# Fitting an antibody Fv to a DksA C4-type domain-containing protein

How can one antibody surface suit a site that mixes hydrophobic side chains, a proline-rich loop and charges of both signs? That is the problem posed by the target, a DksA C4-type domain-containing protein from Desulfovibrio. All structures and binding outcomes here come from computer prediction, and none from an assay.

Target sequence: MLDYRRFKEINDLFAAGQAEQARRLLMELQSRCIALRDEMERLRQQVHALEEILYLSKHLRQENGVYWLTTAGVRQGPFCPYCYDTLGTLIRLEAREFSLSCPACGQGHPLPPPAAAPRMARIIPFAR

Starting Fv: VH: QVQLVQSGAEVKKPGSSVKVSCKASGYTLSGQAMHWVRQAPGQGLEWIGYILPLYEIIEYNQKFKDKATITADESTNTAYMELSSLRSEDTAVYYCARREEGNAYWGQGTLVTVSS VL: DIQMTQSPSTLSASVGDRVTITCSASSSVEEFHWYQQKPGKAPKLLIYTASNLGSGVPARFSGSGSGTEFTLTISSLQPDDFATYYCHQWSKSPSTFGQGTKVEVK

In silico complex, binder last:
């Protein structure tokens, strides 16, 4: 879109005493620059939106039937898989007596049965 | 055999804190909710809150939100409840409890007495 | 908060009597349970989900009801049944208990 030869054309017209024609081309070039700037801003916004989608797809992990999001070493969740898979929304699950439930879609996720014997537990990664 | 063994009785002064432990055996606590319930002398049962370590969920009764802090240590299979800024009305037996379908398992209770 | 109101607060009965305890919730509940507690001991689960017998609970205990009204029945009271009984809900946070019903010897 922007062509340095147009600057040369405008300068040549000024040098040839054709100032009115030179000003018309200069105004046209300014309008094209403004349009290009606006297009760049639209594309930057589009790239940002796509980067957010890719970030979630890369950093969401399914563990024990629910989604978790890890950002900068901080783990967030648990999130409803149904809401993310169908709508792309992150809805935090709430505990019921024997299940987790989604307050938005109502889907339930049963808690796992207890393990038979105690074993070495890991540090709870989120609960601080 | 599922068993919950709590720490022993405590006598505390007003303004201090206490941390009650609940060691689970016969199962791994991470996937199961551990509840805390209190009973003041001669009174009924009050639910304090619970922890579900696998899903990193801790929920409190609003009444105890600024009083109790519930944690768990999965490496020792032990849940904890800390009571802060103790007052005489915090004198009670404190229970840890786990529910499954058709069964409930309770610790033996921990008497916390707050007196001058 | 869902308030759980038991009736009666105290009940005097003899061995062999049919005992009925009621619990009224301030709003509809589905996760409803009955506990038995003897002095100096932790509560014991009797009835879960309104009507199902807990593990190892004698058949003389039964539960019924739904919505806001629930009933615990002991068909023929035994000496081991003198205790305090609590209703309990977990349909909405916070989980709440009834105030208790003490069943004592007449």
């Amino acid at each position: 879109m922007l062509d340095y030869r147009r600057f040369k054309e405008i300068n040549d017209l000024f040098a040839a005493g054709q100032a009115e024609q030179a000003r018309r081309l200069l105004m046209e070039l300014q309008s094209r620059c403004i349009a290009l700037r606006d297009e760049m801003e639209r594309l930057r916004q589009q790239v940002h939106a796509l980067e957010e989608i890719l970030y979630l797809s890369k950093h969401l992990r399914q563990e024990n039937g629910v989604y978790w999001l890890t950002t900068a070493g901080v783990r967030q969740g648990p999130f409803c898989p149904y809401c993310y898979d169908t709508l792309g929304t992150l809805i935090r699950l709430e505990a019921r007596e024997f299940s987790l439930s989604c307050p938005a879609c109502g889907q339930g996720h049963p808690l796992p049965p207890p393990a038979a014997a105690p074993r070495m537990a890991r540090i709870i990664p989120f609960a601080r | 055999q599922v068993q919950l063994v709590q720490s022993g009785a405590e006598v505390k002064k007003p303004g201090s804190s206490v941390k009650v432990s609940c060691k689970a055996s016969g199962y791994t606590l991470s996937g199961q909710a551990m509840h805390w319930v209190r009973q003041a002398p001669g009174q009924g049962l009050e639910w304090i809150g619970y922890i579900l370590p696998l899903y990193e969920i801790i929920e409190y009764n609003q009444k105890f939100k600024d009083k109790a802090t519930i944690t768990a240590d999965e490496s020792t299979n032990t849940a904890y409840m800390e009571l802060s800024s103790l007052r005489s009305e915090d004198t009670a037996v404190y229970y840890c409890a786990r529910r499954e379908e058709g069964n409930a398992y309770w610790g033996q209770g921990t008497l916390v007495t707050v007196s001058s | 908060d869902i308030q759980m109101t038991q009736s009666p607060s105290t009940l005097s009965a003899s061995v062999g009597d049919r005992v009925t305890i009621t619990c009224s919730a301030s709003s509809s509940v589905e996760e409803f349970h009955w506990y038995q507690q003897k002095p100096g001991k932790a509560p014991k689960l009797l009835i879960y989900t309104a009507s199902n017998l807990g593990s190892g609970v004698p058949a003389r205990f039964s539960g019924s009801g739904s919505g806001t009204e629930f009933t615990l029945t002991i068909s023929s009271l035994q000496p081991d049944d003198f205790a305090t009984y609590y209703c309990h809900q977990w349909s909405k946070s916070p989980s709440t208990f009834g105030q208790g019903t003490k069943v004592e010897v007449k």

Numbering is sequential along each chain. Binder residues are marked VH or VL, and unmarked residues belong to the target.

The target's strands present V66, W68, L100 and the basic R75 and R96. Its loops supply N64, P78, L111, the prolines P112 to P114 and the acidic E97. Each mutant is built from, and compared with, the best design so far, called the incumbent.

## VH A33F and VH E100D

VH A33, in CDR-H1, makes no lasting contact with the target. VH E100, in CDR-H3, only grazes F98 and P114. Would VH A33F with VH E100D tighten or loosen the grip?

Prediction: Tighten it. Both mutations enter the incumbent.

VH F33 rests against A95, R96, E97 and L111, while VH D100 just brushes F98. The ring plausibly fills space that alanine leaves empty, although neither mutation is tested alone.

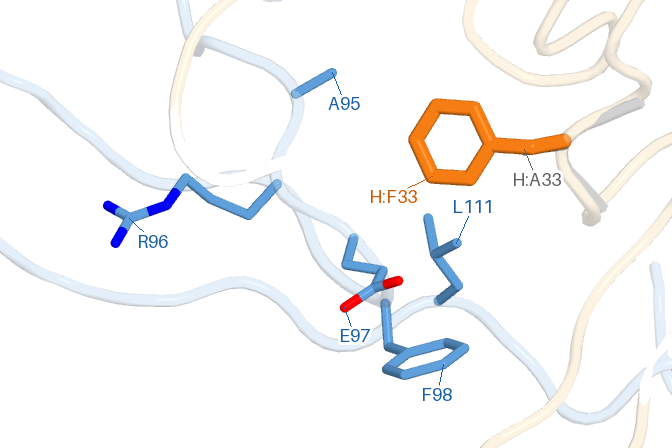
VH A33F is shown with target A95, R96, E97, F98 and L111, with the old side chain gray, the new one orange and the target's residues blue. Throughout, dashed lines are the polar contacts of just the one model drawn; the text follows the consensus of the predictions, so the two can differ.

## VH Y55K

VH Y55, in CDR-H2, lies among N64, V66, L100, L111 and P112. Does the VH Y55K mutant lose affinity?

Prediction: Yes, a great deal of affinity is lost, and the incumbent stands.

The mutant has no reliable placement on the target. Lysine probably suits this largely hydrophobic pocket poorly, since it lacks a broad ring and carries a charge that is costly to bury.

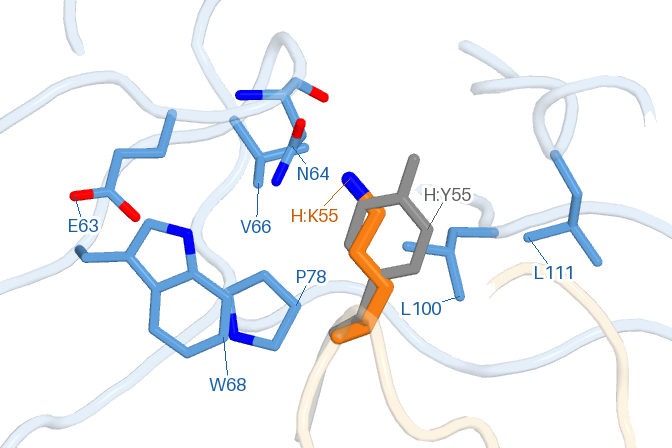
VH Y55K, laid onto the earlier design's pose, is shown with target N64, V66, W68, P78, L100 and L111.

## VH L54Y

Next door in CDR-H2, VH L54 touches N64 and P112. Is the VH L54Y mutant a better binder than the incumbent?

Prediction: No, it is a far poorer binder and is set aside.

Its docking is too uncertain to yield contacts. One possibility is that the space between N64 and P112 fits leucine's shape but not a long, rigid ring.

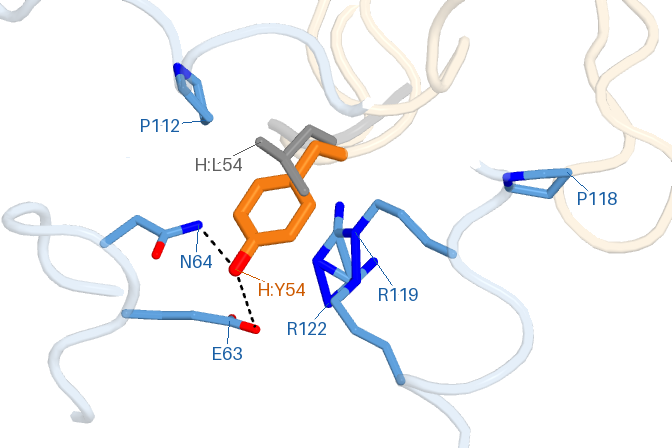
VH L54Y is shown with target E63, N64, P112, P118, R119 and R122.

## VH Y55T and VH I58V

VH Y55 occupies the pocket lined by V66, L100 and L111, whereas VH I58, also in CDR-H2, has no regular target partner. Would VH Y55T with VH I58V strengthen or weaken the hold?

Prediction: Weaken it greatly. Neither mutation is kept.

Again no trustworthy pose emerges. Threonine is probably too short and polar to fill the pocket, which would agree with the lysine result, but VH I58V may share the cost.

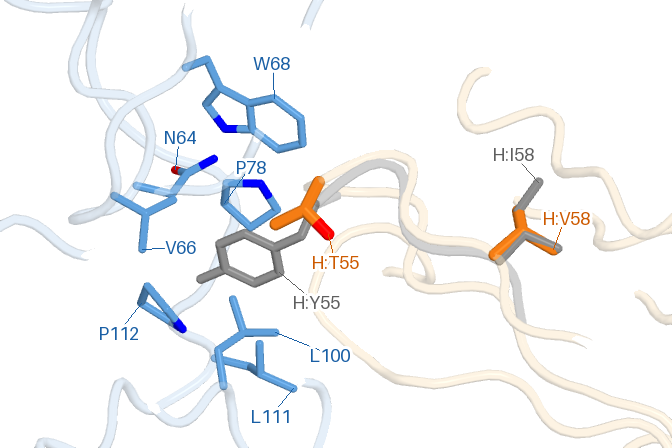
VH Y55T, from the mutant that also carries VH I58V, is shown with target N64, V66, W68, P78, L100, L111 and P112.

## VH L54G and VH D100E

VH L54 leans on N64 and P112, and VH D100 skims F98. Does the mutant combining VH L54G and VH D100E give up affinity?

Prediction: Yes, by a wide margin. The incumbent is unchanged.

The complex cannot be modelled with confidence. Glutamate at VH 100 is present in the starting design, which does dock, so suspicion falls on glycine. It removes leucine's contact surface and may make the loop floppier.

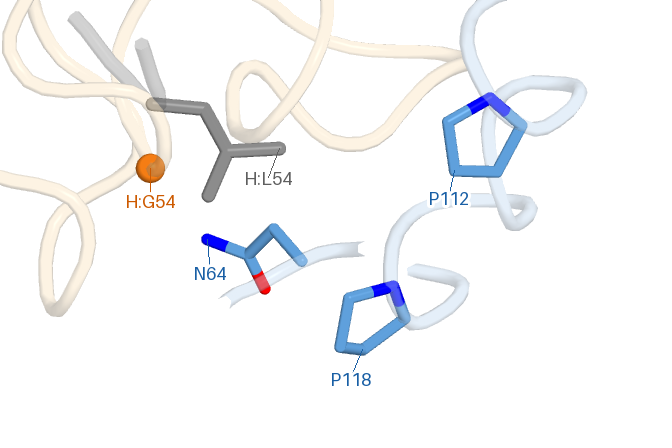
VH L54G is shown with target N64, P112 and P118.

## VH Y27G, VH L54T and VH R98Y

VH Y27, in CDR-H1, grazes P114, and VH R98, in CDR-H3, presses against it. VH L54 meets N64 and P112. Do VH Y27G, VH L54T and VH R98Y together improve on the incumbent?

Prediction: No, they make a poorer binder and are dropped.

VH T54 keeps N64 but misses P112, and neither VH G27 nor VH Y98 holds a target contact. The pose shifts, parting VH Q32 from P114 and VH Y55 from P112. A looser hold on the proline-rich loop is the likely cause, though it cannot be assigned to one mutation.

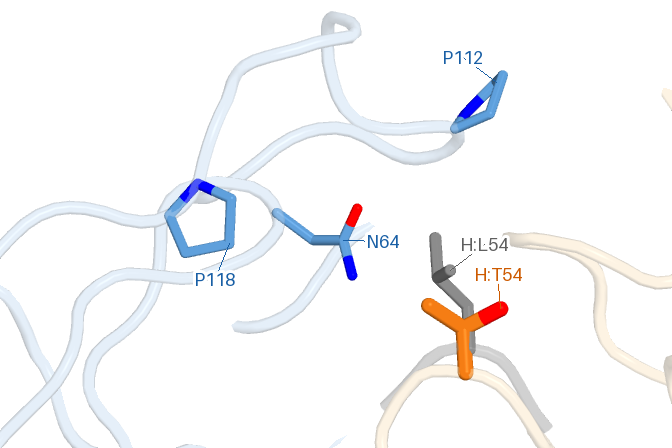
VH L54T is shown with target N64, P112 and P118.

## VL E31N

VL E31, in CDR-L1, sits close to the target's E97. Would VL E31N tighten or loosen the grip?

Prediction: Tighten it. This mutant becomes the incumbent.

VL N31 settles against E97. Nearby carboxylates repel each other, so a neutral amide probably relieves that repulsion while keeping the position polar.

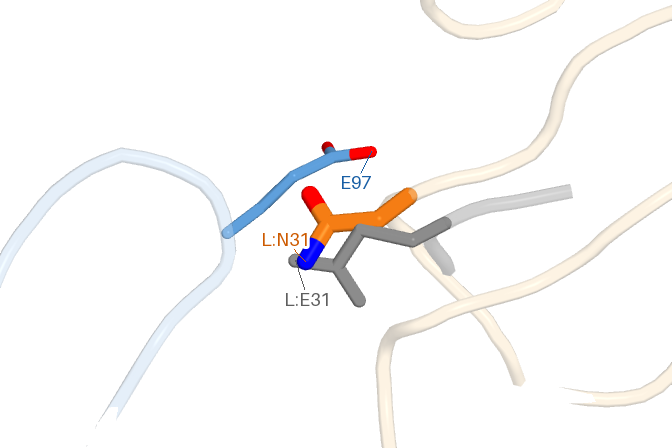
VL E31N is shown with target E97.

## VL N31K

VL N31 now touches E97. Does the VL N31K mutant lose affinity?

Prediction: No, affinity is roughly preserved, and the incumbent keeps its asparagine.

VL K31 touches E97 without forming a salt bridge, and VH Y27 comes closer to P114. The benefit at VL 31 seems to lie in removing the negative charge, with little more to gain from a positive one.

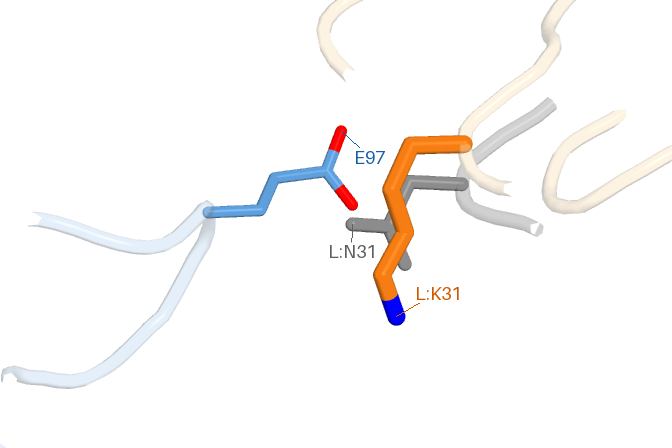
VL N31K is shown with target E97.

## VL W90F

VL W90, in CDR-L3, lies against R96 and E97. Does VL W90F make a better binder than the incumbent?

Prediction: No, they are on par, so tryptophan stays for now.

VL F90 retains E97 but not R96, while VH Y27 gains contact with P114 and VH F33 with F98. A smaller aromatic ring appears sufficient here.

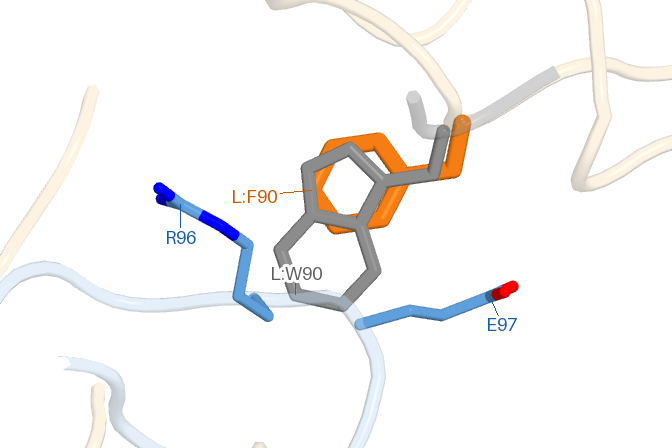
VL W90F is shown with target R96 and E97.

## VH Y27F and VL W90Y

VH Y27 lightly brushes the stretch from P114 to P118, and VL W90 meets R96 and E97. Would VH Y27F with VL W90Y firm up or relax the hold?

Prediction: Neither, likely. The incumbent remains.

VH F27 skims P114 to A116, VL Y90 touches E97, and VH F33 trades R96 for F98. Both swaps preserve an aromatic ring, which may be why they matter so little.

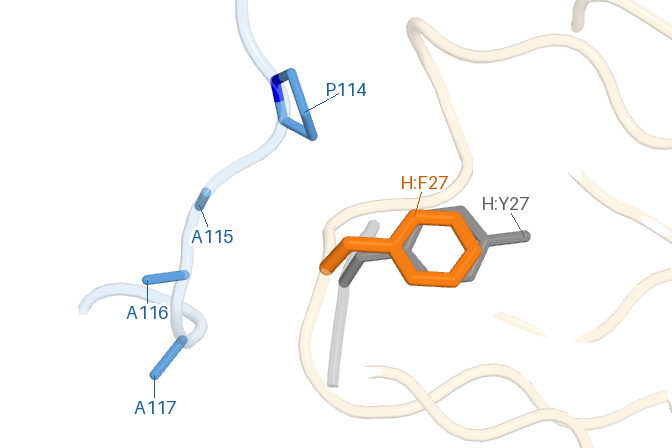
VH Y27F is shown with target P114, A115, A116 and A117.

## VH F33L, VH Y55F and VL W90F

VH F33 contacts A95, R96, E97 and L111. VH Y55 fills its pocket, reaching W68 and P78 and hydrogen bonding to the N64 backbone. VL W90 lies against R96 and E97. Does the mutant with VH F33L, VH Y55F and VL W90F lose affinity?

Prediction: No, it gains affinity. All three mutations enter the incumbent.

VH F55 gives up the hydrogen bond and W68 but stays among N64, V66, P78, L100, L111 and P112. VH L33 only grazes R96, E97 and L111, and VL F90 touches E97. VH I57 gains A95, while VL N31 leaves E97.

Set beside lysine and threonine, phenylalanine suggests that the ring at VH 55 matters more than the hydroxyl. VL W90F alone makes little difference, which points toward the VH mutations or the combination, but the contacts do not clearly explain the gain.

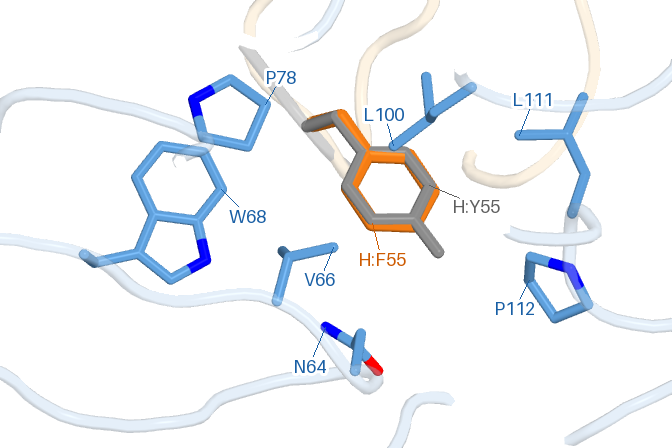
VH Y55F is shown with target N64, V66, W68, P78, L100, L111 and P112.

## VL P94R

VL P94, in CDR-L3, makes no consistent contact with the target. Is the VL P94R mutant a better binder than the incumbent?

Prediction: Yes, it is the better binder and takes over as incumbent.

VL R94 does not engage the target either. However, VL E30 forms a salt bridge with R96, VL F90 reaches R96, and VL N31 returns to E97. The effect is presumably indirect: replacing a rigid proline may let the VL loops settle differently.

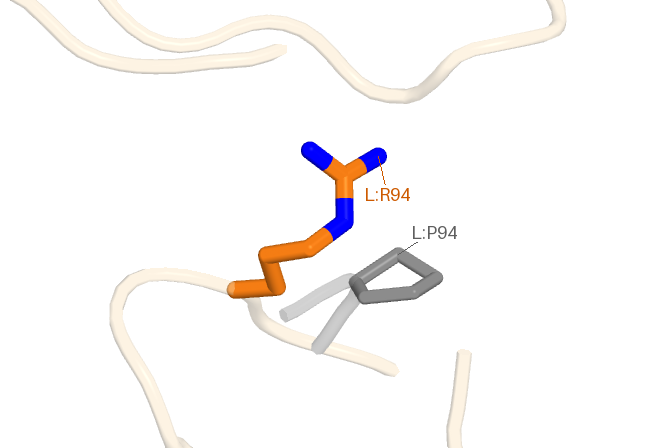
VL P94R is shown, with no target residue close enough to be drawn.

## VH G31M and VL F90N

VH G31, in CDR-H1, just brushes L111 and P112, and VL F90 rests on R96 and E97. Would VH G31M with VL F90N tighten or loosen the grip?

Prediction: Loosen it. Neither mutation is carried forward.

VH M31 touches P112, VL N90 and VH H35 hydrogen bond to E97, and VL K92 meets R96. But VH F55 loses P112, and the salt bridges from VH R99 to E97 and from VL E30 to R96 both break. The new hydrogen bonds apparently do not repay these losses, to which either mutation could contribute.

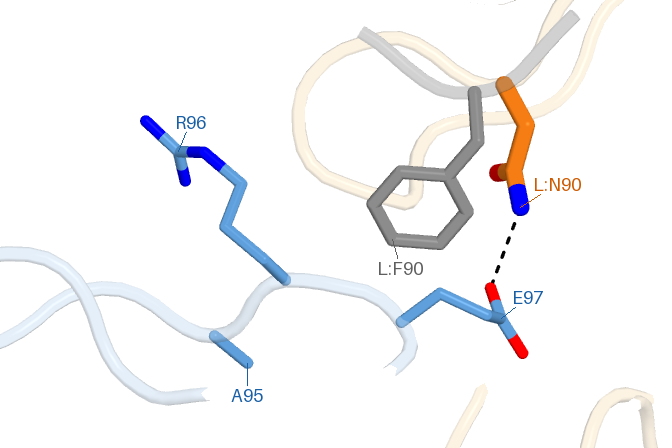
VL F90N is shown with target A95, R96 and E97.

## VH L52F and VL F90E

VH L52, in CDR-H2, contacts L111, while VL F90 lies against R96 and E97. Does the mutant with VH L52F and VL F90E lose affinity?

Prediction: Yes, the loss is large, and the incumbent stands.

VH F52 reaches L100 as well as L111, and VL E90 puts a negative charge beside E97. VH H35 and VL S93 gain hydrogen bonds to E97, yet VH R99 loses its salt bridge there, and VH Q32 lets go of P112 and P114. Repulsion is a likely contributor, echoing VL E31, though the bulkier VH F52 may also disturb the fit.

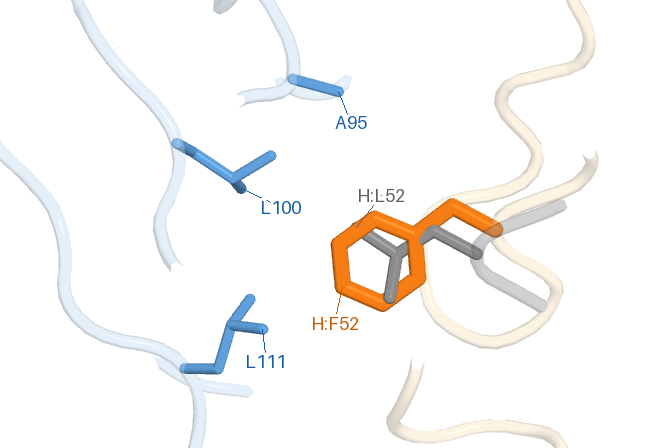
VH L52F is shown with target A95, L100 and L111.

## The resulting design

The best design overall is the incumbent established by VL P94R. Relative to the start, it carries VH A33L, Y55F and E100D, and VL E31N, W90F and P94R. It is predicted to bind far better than the starting Fv, and its interface is modelled with confidence.

Final Fv: VH: QVQLVQSGAEVKKPGSSVKVSCKASGYTLSGQLMHWVRQAPGQGLEWIGYILPLFEIIEYNQKFKDKATITADESTNTAYMELSSLRSEDTAVYYCARRDEGNAYWGQGTLVTVSS VL: DIQMTQSPSTLSASVGDRVTITCSASSSVENFHWYQQKPGKAPKLLIYTASNLGSGVPARFSGSGSGTEFTLTISSLQPDDFATYYCHQFSKSRSTFGQGTKVEVK

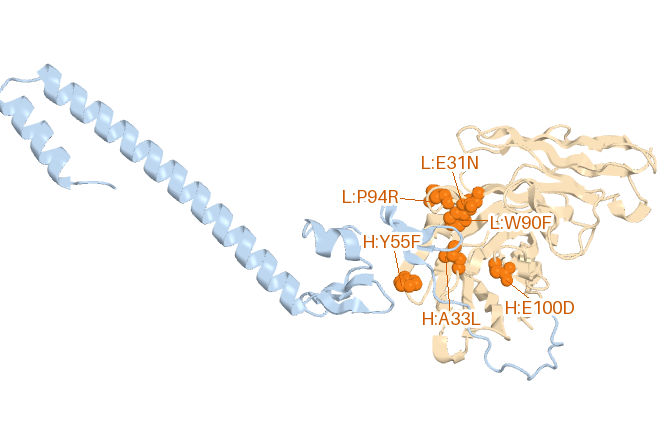
The whole final complex is shown, with the target pale blue, the binder pale orange and the side chains that differ from the start as orange spheres.

## What this target wants from a binder

At the hydrophobic patch, the predictions favor an aromatic ring at VH 55, seated among V66, P78, L100 and L111, with leucines at VH 52 and VH 54. The favored designs also have a hydrophobic residue larger than alanine at VH 33. They hold the proline-rich loop through VH Q32, which hydrogen bonds to the P112 backbone, and through VH Y27 and VH R98 against P114.

At the charged residues, the predictions favor opposite charges: VH E56 with R75, VH R99 with E97, and VL E30 with R96. Around E97 they also favor a non-acidic residue at VL 31 and an aromatic ring at VL 90. Arginine is preferred over proline at VL 94, even without a direct contact.

The predictions argue against a charged or small polar residue at VH 55, a much larger or smaller side chain at VH 54, and acidic side chains beside E97. They also caution against counting new contacts as progress when established salt bridges or the hold on the proline-rich loop are lost in exchange.